The target was a phosphate acyltransferase from Clostridium.

Target sequence: MDLMKSLWEKAKSDKKKIVLAEGEEERNIEGCSKILKNELAHMILIGNKEKINETAKKLNVSIDRAEIIDPQTSEKVSTNTKEFYELRKHKGVTMEKAEQIVKDPIYFATMMVKMKDADGLVSG

Starting minibinder sequence: DDEQKEAEKIAKKLAKNDEKLFGGKMELEKVEVKNGIVRLVFRSKDGFTIEDNLPYPVAEILA

All structures and binding effects described here were predicted by computation, and none was measured.

## Variant 1

Phe22Leu shortened a residue in the binder's first helix that lay against the target's Tyr107 and Thr110. Computed binding was essentially unchanged, and the starting design remained the template. Leucine only grazed the target's Ile106, suggesting that the ring's contacts were dispensable.

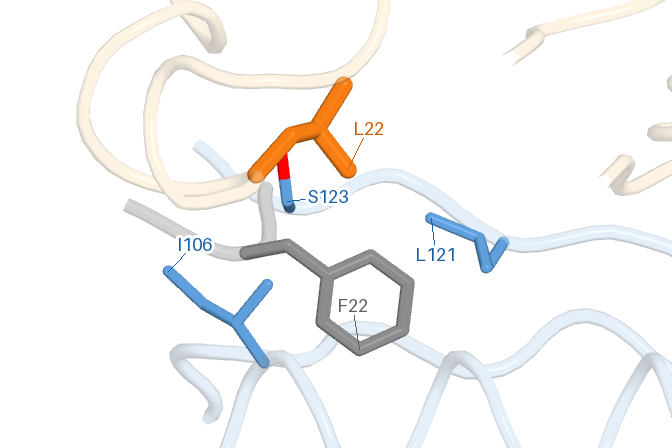
Phe22Leu near target Ile106, Leu121 and Ser123, with the old binder overlaid on the new pose (old side chain gray, new orange, target blue). Here and below, any dashes link polar atoms that lie close in one sampled model; the discussion ignores those that don't recur across predictions.

## Variant 2

Glu3Trp/Pro57Ile/Val58Tyr altered both binder helices. Glu3 had touched the target's Leu3, while Pro57 and Val58 covered a hydrophobic patch including its Leu7, Trp8, Ile35 and Leu40. The changes were expected to reduce affinity sharply and were discarded. No reliable binding pose emerged; tyrosine may have crowded the patch, but its effect was not isolated.

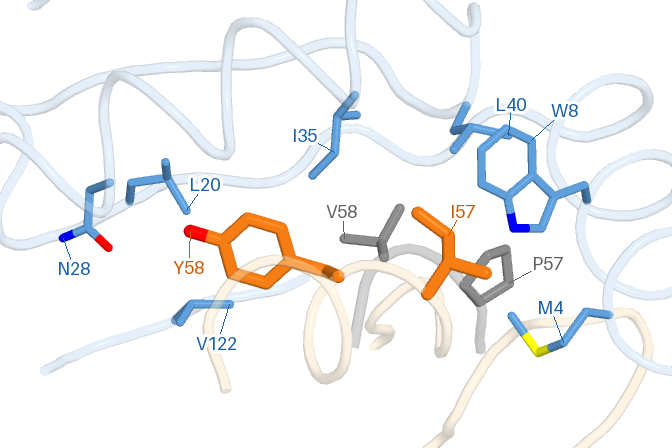
Val58Tyr and Pro57Ile with target Trp8, Ile35 and Leu40.

## Variant 3

In Asp18Glu/Phe48Met/Pro57Leu, the binder's Asp18 had hydrogen-bonded to target Ser123, Phe48 had rested on target Leu87 and Lys114, and Pro57 had occupied the hydrophobic patch. The modelled interaction held steady, leaving the template in place. Glutamate kept a bond to Ser123, methionine made only faint contact, and leucine reached target Met4 instead of Ala11. Preserving each position's chemical character probably limited the effect.

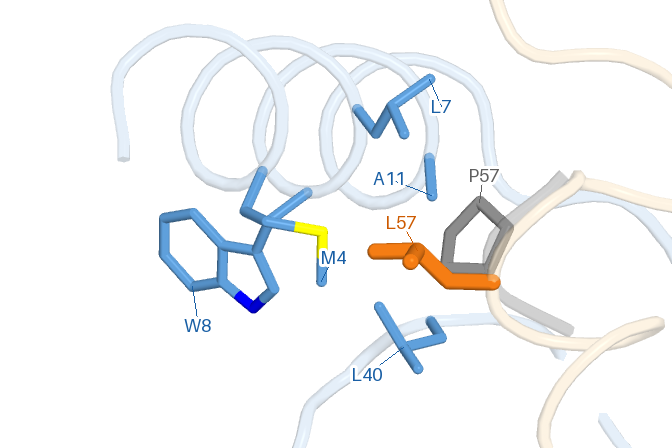
Pro57Leu among target Met4, Leu7, Trp8, Ala11 and Leu40.

## Variant 4

Leu21Pro/Phe22Trp/Pro55Val replaced binder residues that touched, respectively, the target's Ile106, its Tyr107 and Thr110, and its Lys16 and Ile18. Computed binding fell steeply, and the template was kept. The binder shifted, losing the hydrogen bonds from its Asn17 and Asp18 to target Ser123. Proline, which cannot donate a backbone hydrogen bond, may have distorted the first helix.

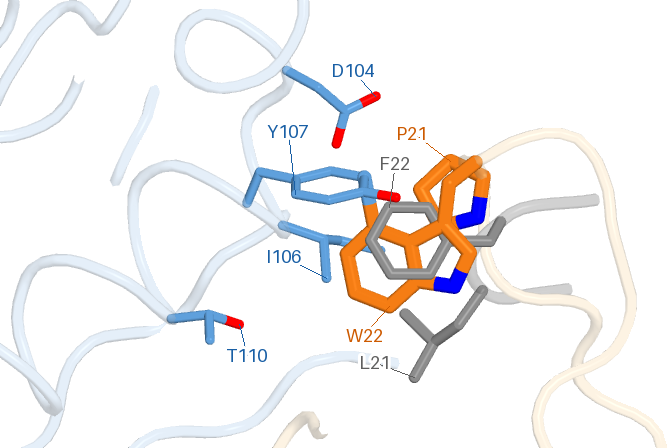
Phe22Trp and Leu21Pro near target Ile106, Tyr107 and Thr110, with the old binder overlaid on the new pose.

## Variant 5

Leu21Phe/Ile37Arg/Leu54Lys changed three aliphatic binder residues. Leu21 had met target Ile106, Ile37 target Lys16, and Leu54 target Ile18, Gly120 and Val122. The modelled interaction became much weaker, and the variant was dropped. It had no dependable pose, possibly because lysine placed a charge against a nonpolar surface or arginine repelled the target's Lys16.

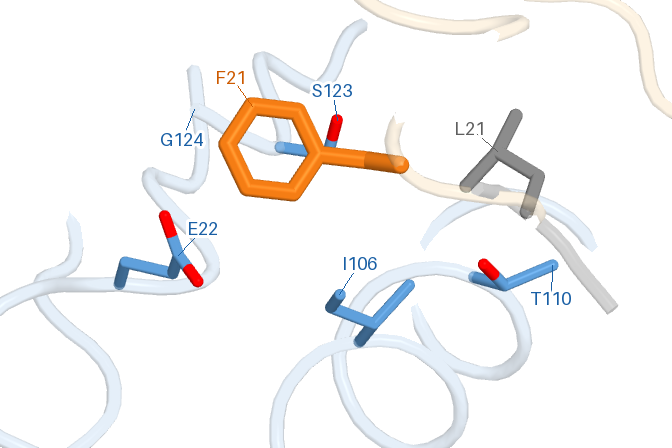
Leu21Phe near target Ile106, Thr110 and Ser123, with the variant overlaid on the earlier pose.

## Variant 6

Lys25Glu reversed the charge of a binder loop residue that had no stable target contact. This change was expected to enhance affinity, and the variant became the template. Glu25 formed a salt bridge with the target's Arg88. With target Lys91 also nearby, an acid presumably suited this positively charged region better than lysine had.

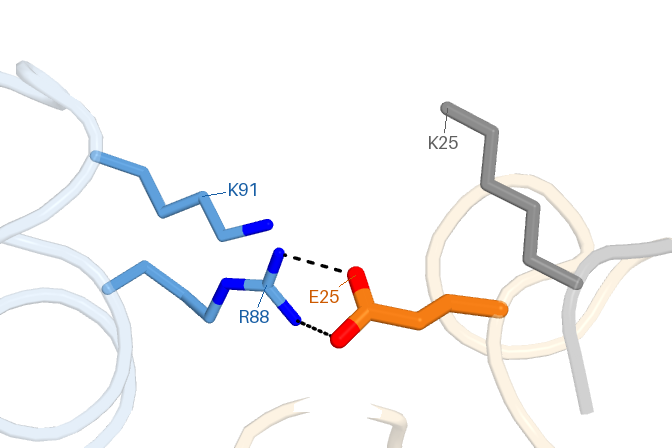
Lys25Glu beside target Arg88 and Lys91.

## Variant 7

Leu21His/Pro57Met/Leu62Phe came next. The binder's Leu21 had brushed target Ile106 and Thr110, Pro57 lay on the hydrophobic patch, and Leu62 sat among target Leu20, Gly31, Ile35 and Val122. Computed binding went down, so the template stood. Methionine and phenylalanine retained their predecessors' partners, and histidine met target Ser123 and Gly124. However, binder Phe22 left target Phe84 and Tyr107, and binder Leu14 left Val122, hinting that the substitutions disturbed packing elsewhere.

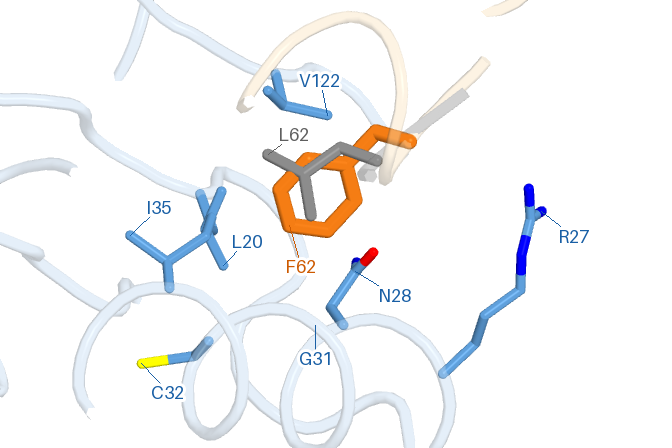
Leu62Phe among target Leu20, Arg27, Gly31, Ile35 and Val122.

## Variant 8

Phe22Tyr/Glu25Val/Leu54Tyr replaced the binder's ring against target Phe84, Tyr107 and Thr110, its acid paired with Arg88, and its leucine over the target strands. A large reduction in affinity was predicted, and none of the changes was kept. Tyr54 added a hydrogen bond to the backbone of target Leu121, but Tyr22 barely reached the target and Val25 made no lasting contact. Losing the salt bridge and aromatic packing may have outweighed the new bond.

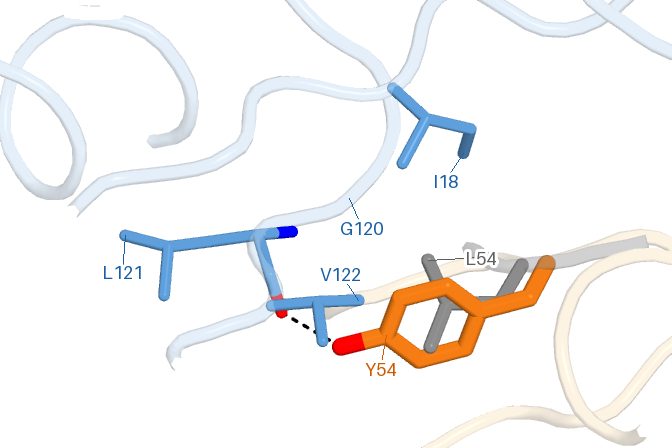
Leu54Tyr against target Ile18, Gly120, Leu121 and Val122.

## Variant 9

Asp46Asn/Glu51Asp/Glu60Arg involved the binder's Asp46, hydrogen-bonded to target His90, and two glutamates that only skimmed the target, Glu51 at Val113 and Asp119 and Glu60 at Met4. Computed binding hardly moved, and the template was retained. Asn46 still touched His90 without the hydrogen bond. The other two positions stayed peripheral, which probably explained their tolerance.

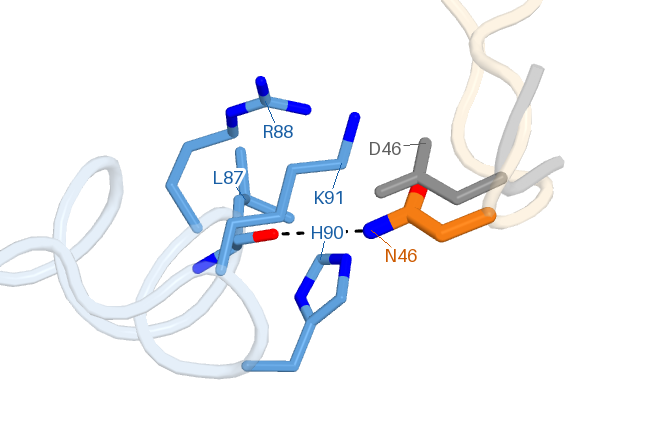
Asp46Asn near target Arg88, His90 and Lys91.

## Variant 10

Glu25Trp/Ile61Gln/Leu62Ile changed the binder's partner for target Arg88 and two second-helix residues, Ile61 on target Gly31, Lys34 and Ile35, and Leu62 beside it. The modelled interaction weakened greatly, and the variant was set aside. Trp25 gave up the salt bridge and took over target Phe84 and Tyr107 from binder Phe22. Gln61 kept only Ile35, and Ile62 lost Leu20 and Gly31, so poorer helix packing probably contributed too.

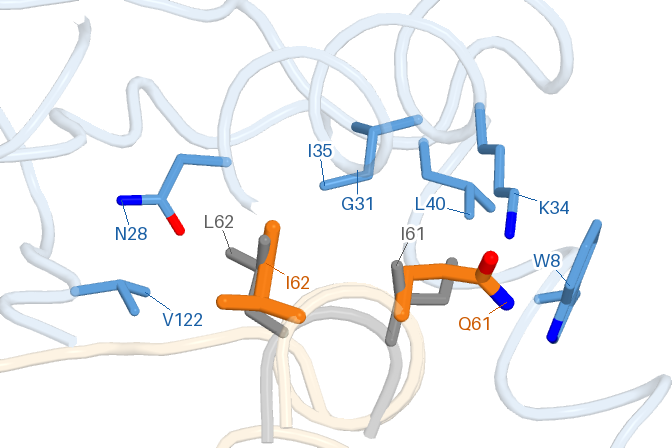
Leu62Ile and Ile61Gln near target Gly31, Lys34, Ile35 and Val122.

## Variant 11

Before Asp18Ile/Leu21Ser/Asp52Thr, the template's Asp18 lacked a stable contact, its Leu21 scarcely touched the target, and its Asp52 lay on target Gly120 and Leu121, bonding to the latter's backbone. Computed binding went up, and all three changes entered the template. Binder Ile18 packed against target Val122, Ser21 hydrogen-bonded to target Ser123 and the Gly124 backbone, and Thr52 preserved the Leu121 bond. Polarity seemed better matched to the surface, although no single change could be credited.

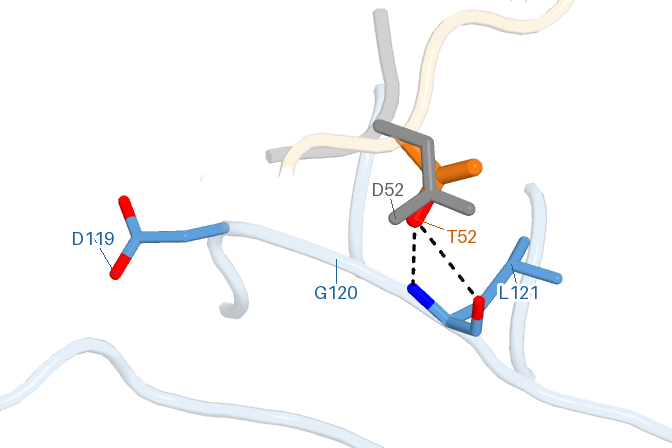
Asp52Thr beside target Asp119, Gly120 and Leu121.

## Variant 12

Phe48Val/Asn53Leu/Pro57Asp altered the binder's third strand and second helix. Phe48 had touched target Phe84, Leu87, Arg88, Thr110 and Lys114, Asn53 had paired backbones with target Asp119, and Pro57 had covered target Leu7, Trp8 and Leu40. Predicted affinity dropped sharply, and the template stayed. No credible pose was found. Removing a well-packed ring and placing a charge on the hydrophobic patch were both plausible causes.

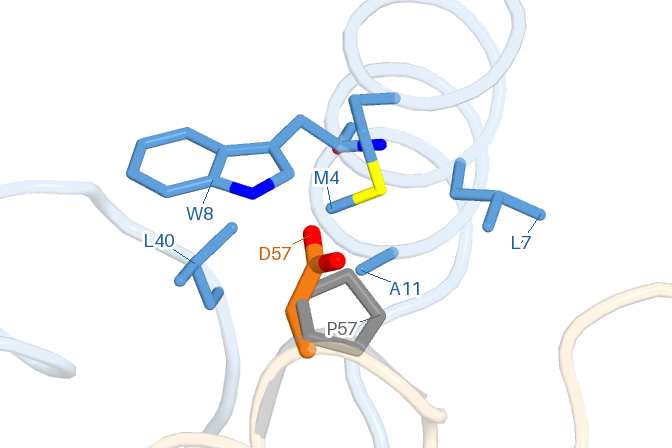
Pro57Asp near target Leu7, Trp8 and Leu40, with the variant overlaid on the earlier pose.

## Variant 13

Glu60Leu made a binder residue at the fringe of target Met4 hydrophobic. The modelled interaction was about as strong as before, and the change was not adopted. Leucine also barely reached Met4, apparently lying too far out to bury useful surface.

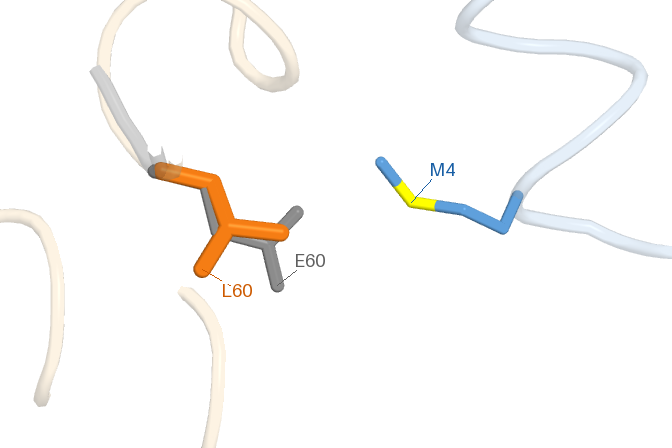
Glu60Leu near target Met4.

## Variant 14

Tyr56Gly/Val58Leu/Glu60Asp fell within the binder's second helix, where Tyr56 had covered target Met4 and Leu7, Val58 had met target Ile18, Ile35 and Leu40, and Glu60 had grazed Met4. The combination was expected to reduce affinity and was not carried forward. Leu58 additionally reached target Ala41, but Gly56 and Asp60 made no steady contact. Losing the ring, and introducing flexible glycine into a helix, probably cost more than leucine added.

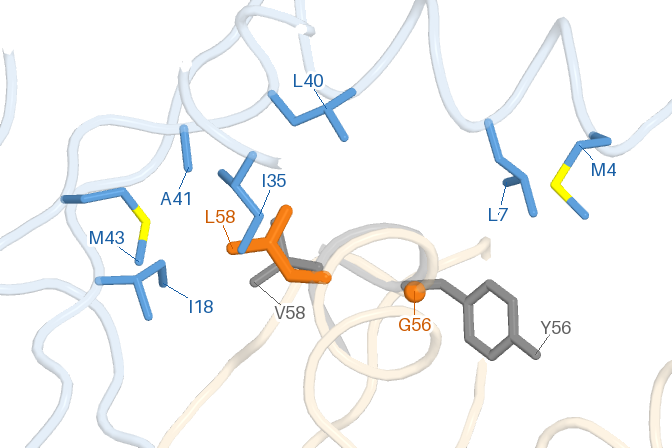
Val58Leu and Tyr56Gly with target Met4, Leu7, Ile35, Leu40 and Ala41.

## Variant 15

Thr49Glu/Ile50Val/Leu54Ile lay along the binder's third strand. Thr49 had bonded through its backbone to target Lys114, Ile50 had touched target Thr110, and Leu54 target Ile18, Gly120 and Val122. The modelled interaction got stronger, making this the new template. Glu49 kept the backbone bond and added a salt bridge to Lys114, Val50 gained target Val113, and Ile54 retained only Val122. The charge pair may have helped, as may isoleucine's preference for strands, but neither was tested alone.

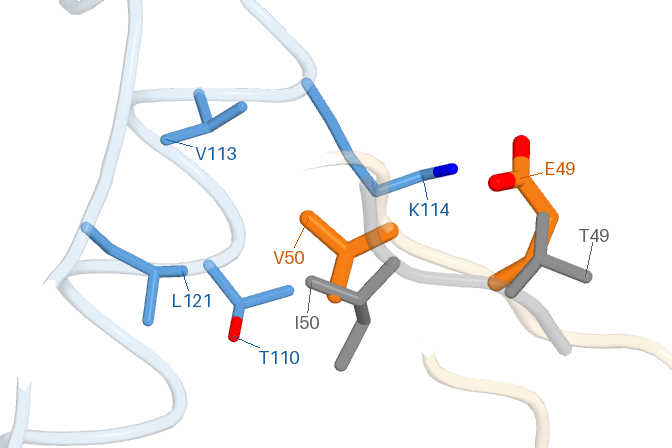
Ile50Val and Thr49Glu against target Thr110, Val113 and Lys114.

## Variant 16

Glu25Leu/Val58Phe/Leu62His replaced the binder's Glu25, by then only brushing target Tyr107, and two residues that packed around target Ile35. Computed binding declined, and the template was unchanged. Leu25 remained marginal, Phe58 exchanged target Leu40 for Ala41, Met43 and Val122, and His62 lost Ile35. A bulky ring and a polar side chain may have fitted this hydrophobic surface poorly.

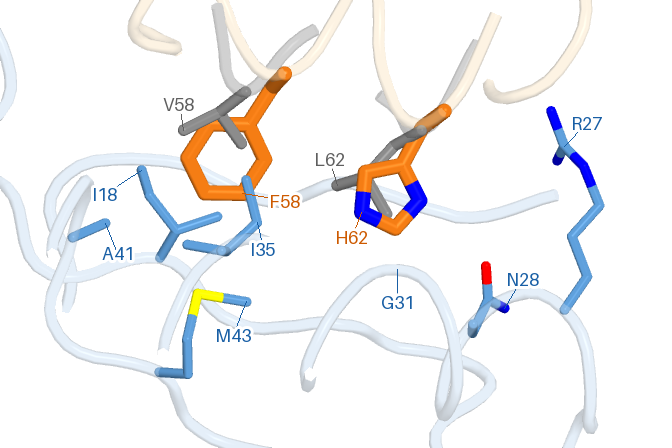
Leu62His and Val58Phe near target Gly31, Ile35, Ala41 and Met43.

## Variant 17

Pro57Leu, now alone, replaced the binder's proline on target Leu7, Trp8 and Leu40. No appreciable change in affinity was predicted, and proline was kept. Leucine held Trp8 and Leu40 but not Leu7, while binder Tyr56 lost target Met4. Either nonpolar residue evidently served here.

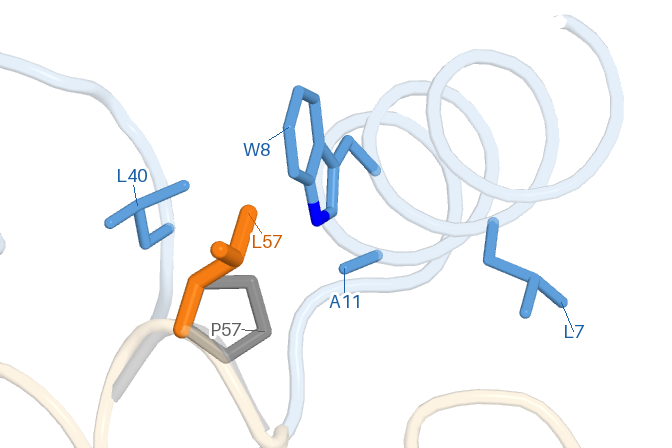
Pro57Leu with target Leu7, Trp8, Ala11 and Leu40.

## The final design and the target's preferences

Variant 15 was the best design overall, carrying Asp18Ile/Leu21Ser/Lys25Glu/Thr49Glu/Ile50Val/Asp52Thr/Leu54Ile. Its interface was modelled with confidence, and its predicted binding was far stronger than that of the starting design.

Final sequence: DDEQKEAEKIAKKLAKNIEKSFGGEMELEKVEVKNGIVRLVFRSKDGFEVETNIPYPVAEILA

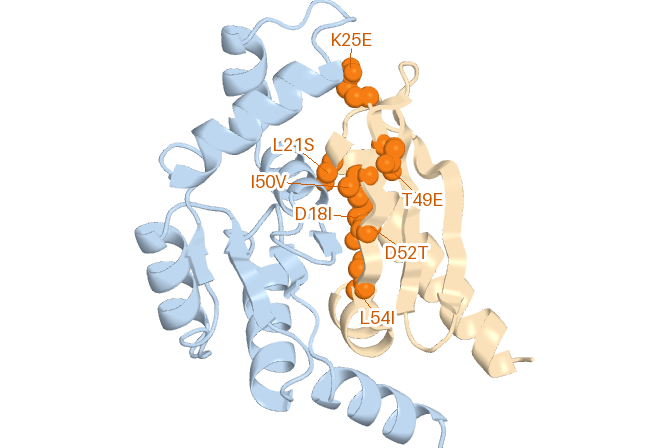
The final complex, with the target pale blue, the binder pale orange and the changed side chains as orange spheres.

The predictions favored a binder with a nonpolar second helix: Tyr56 over target Met4 and Leu7, proline or leucine at 57, and aliphatic Val58, Ile61 and Leu62 around target Ile35. The third strand contributed a well-packed Phe48, an aliphatic residue at 54, and hydrogen bonds from positions 49, 52 and 53 to target Lys114, Leu121 and Asp119. In the first helix, the preferred combination placed nonpolar Ile18 on target Val122 and small, polar Ser21 by target Ser123.

Acids were favored near the target's basic residues, at binder position 25 and probably 49. Only the benefit of Lys25Glu was isolated, and in the final model it was binder Asp46 that paired with target Arg88. Binder position 60 offered little. Charges at 54 or 57, aromatic rings at 58, polar residues at 61 or 62, proline at 21 and glycine at 56 appeared best avoided, although each was seen only alongside other changes in variants with weaker predicted binding.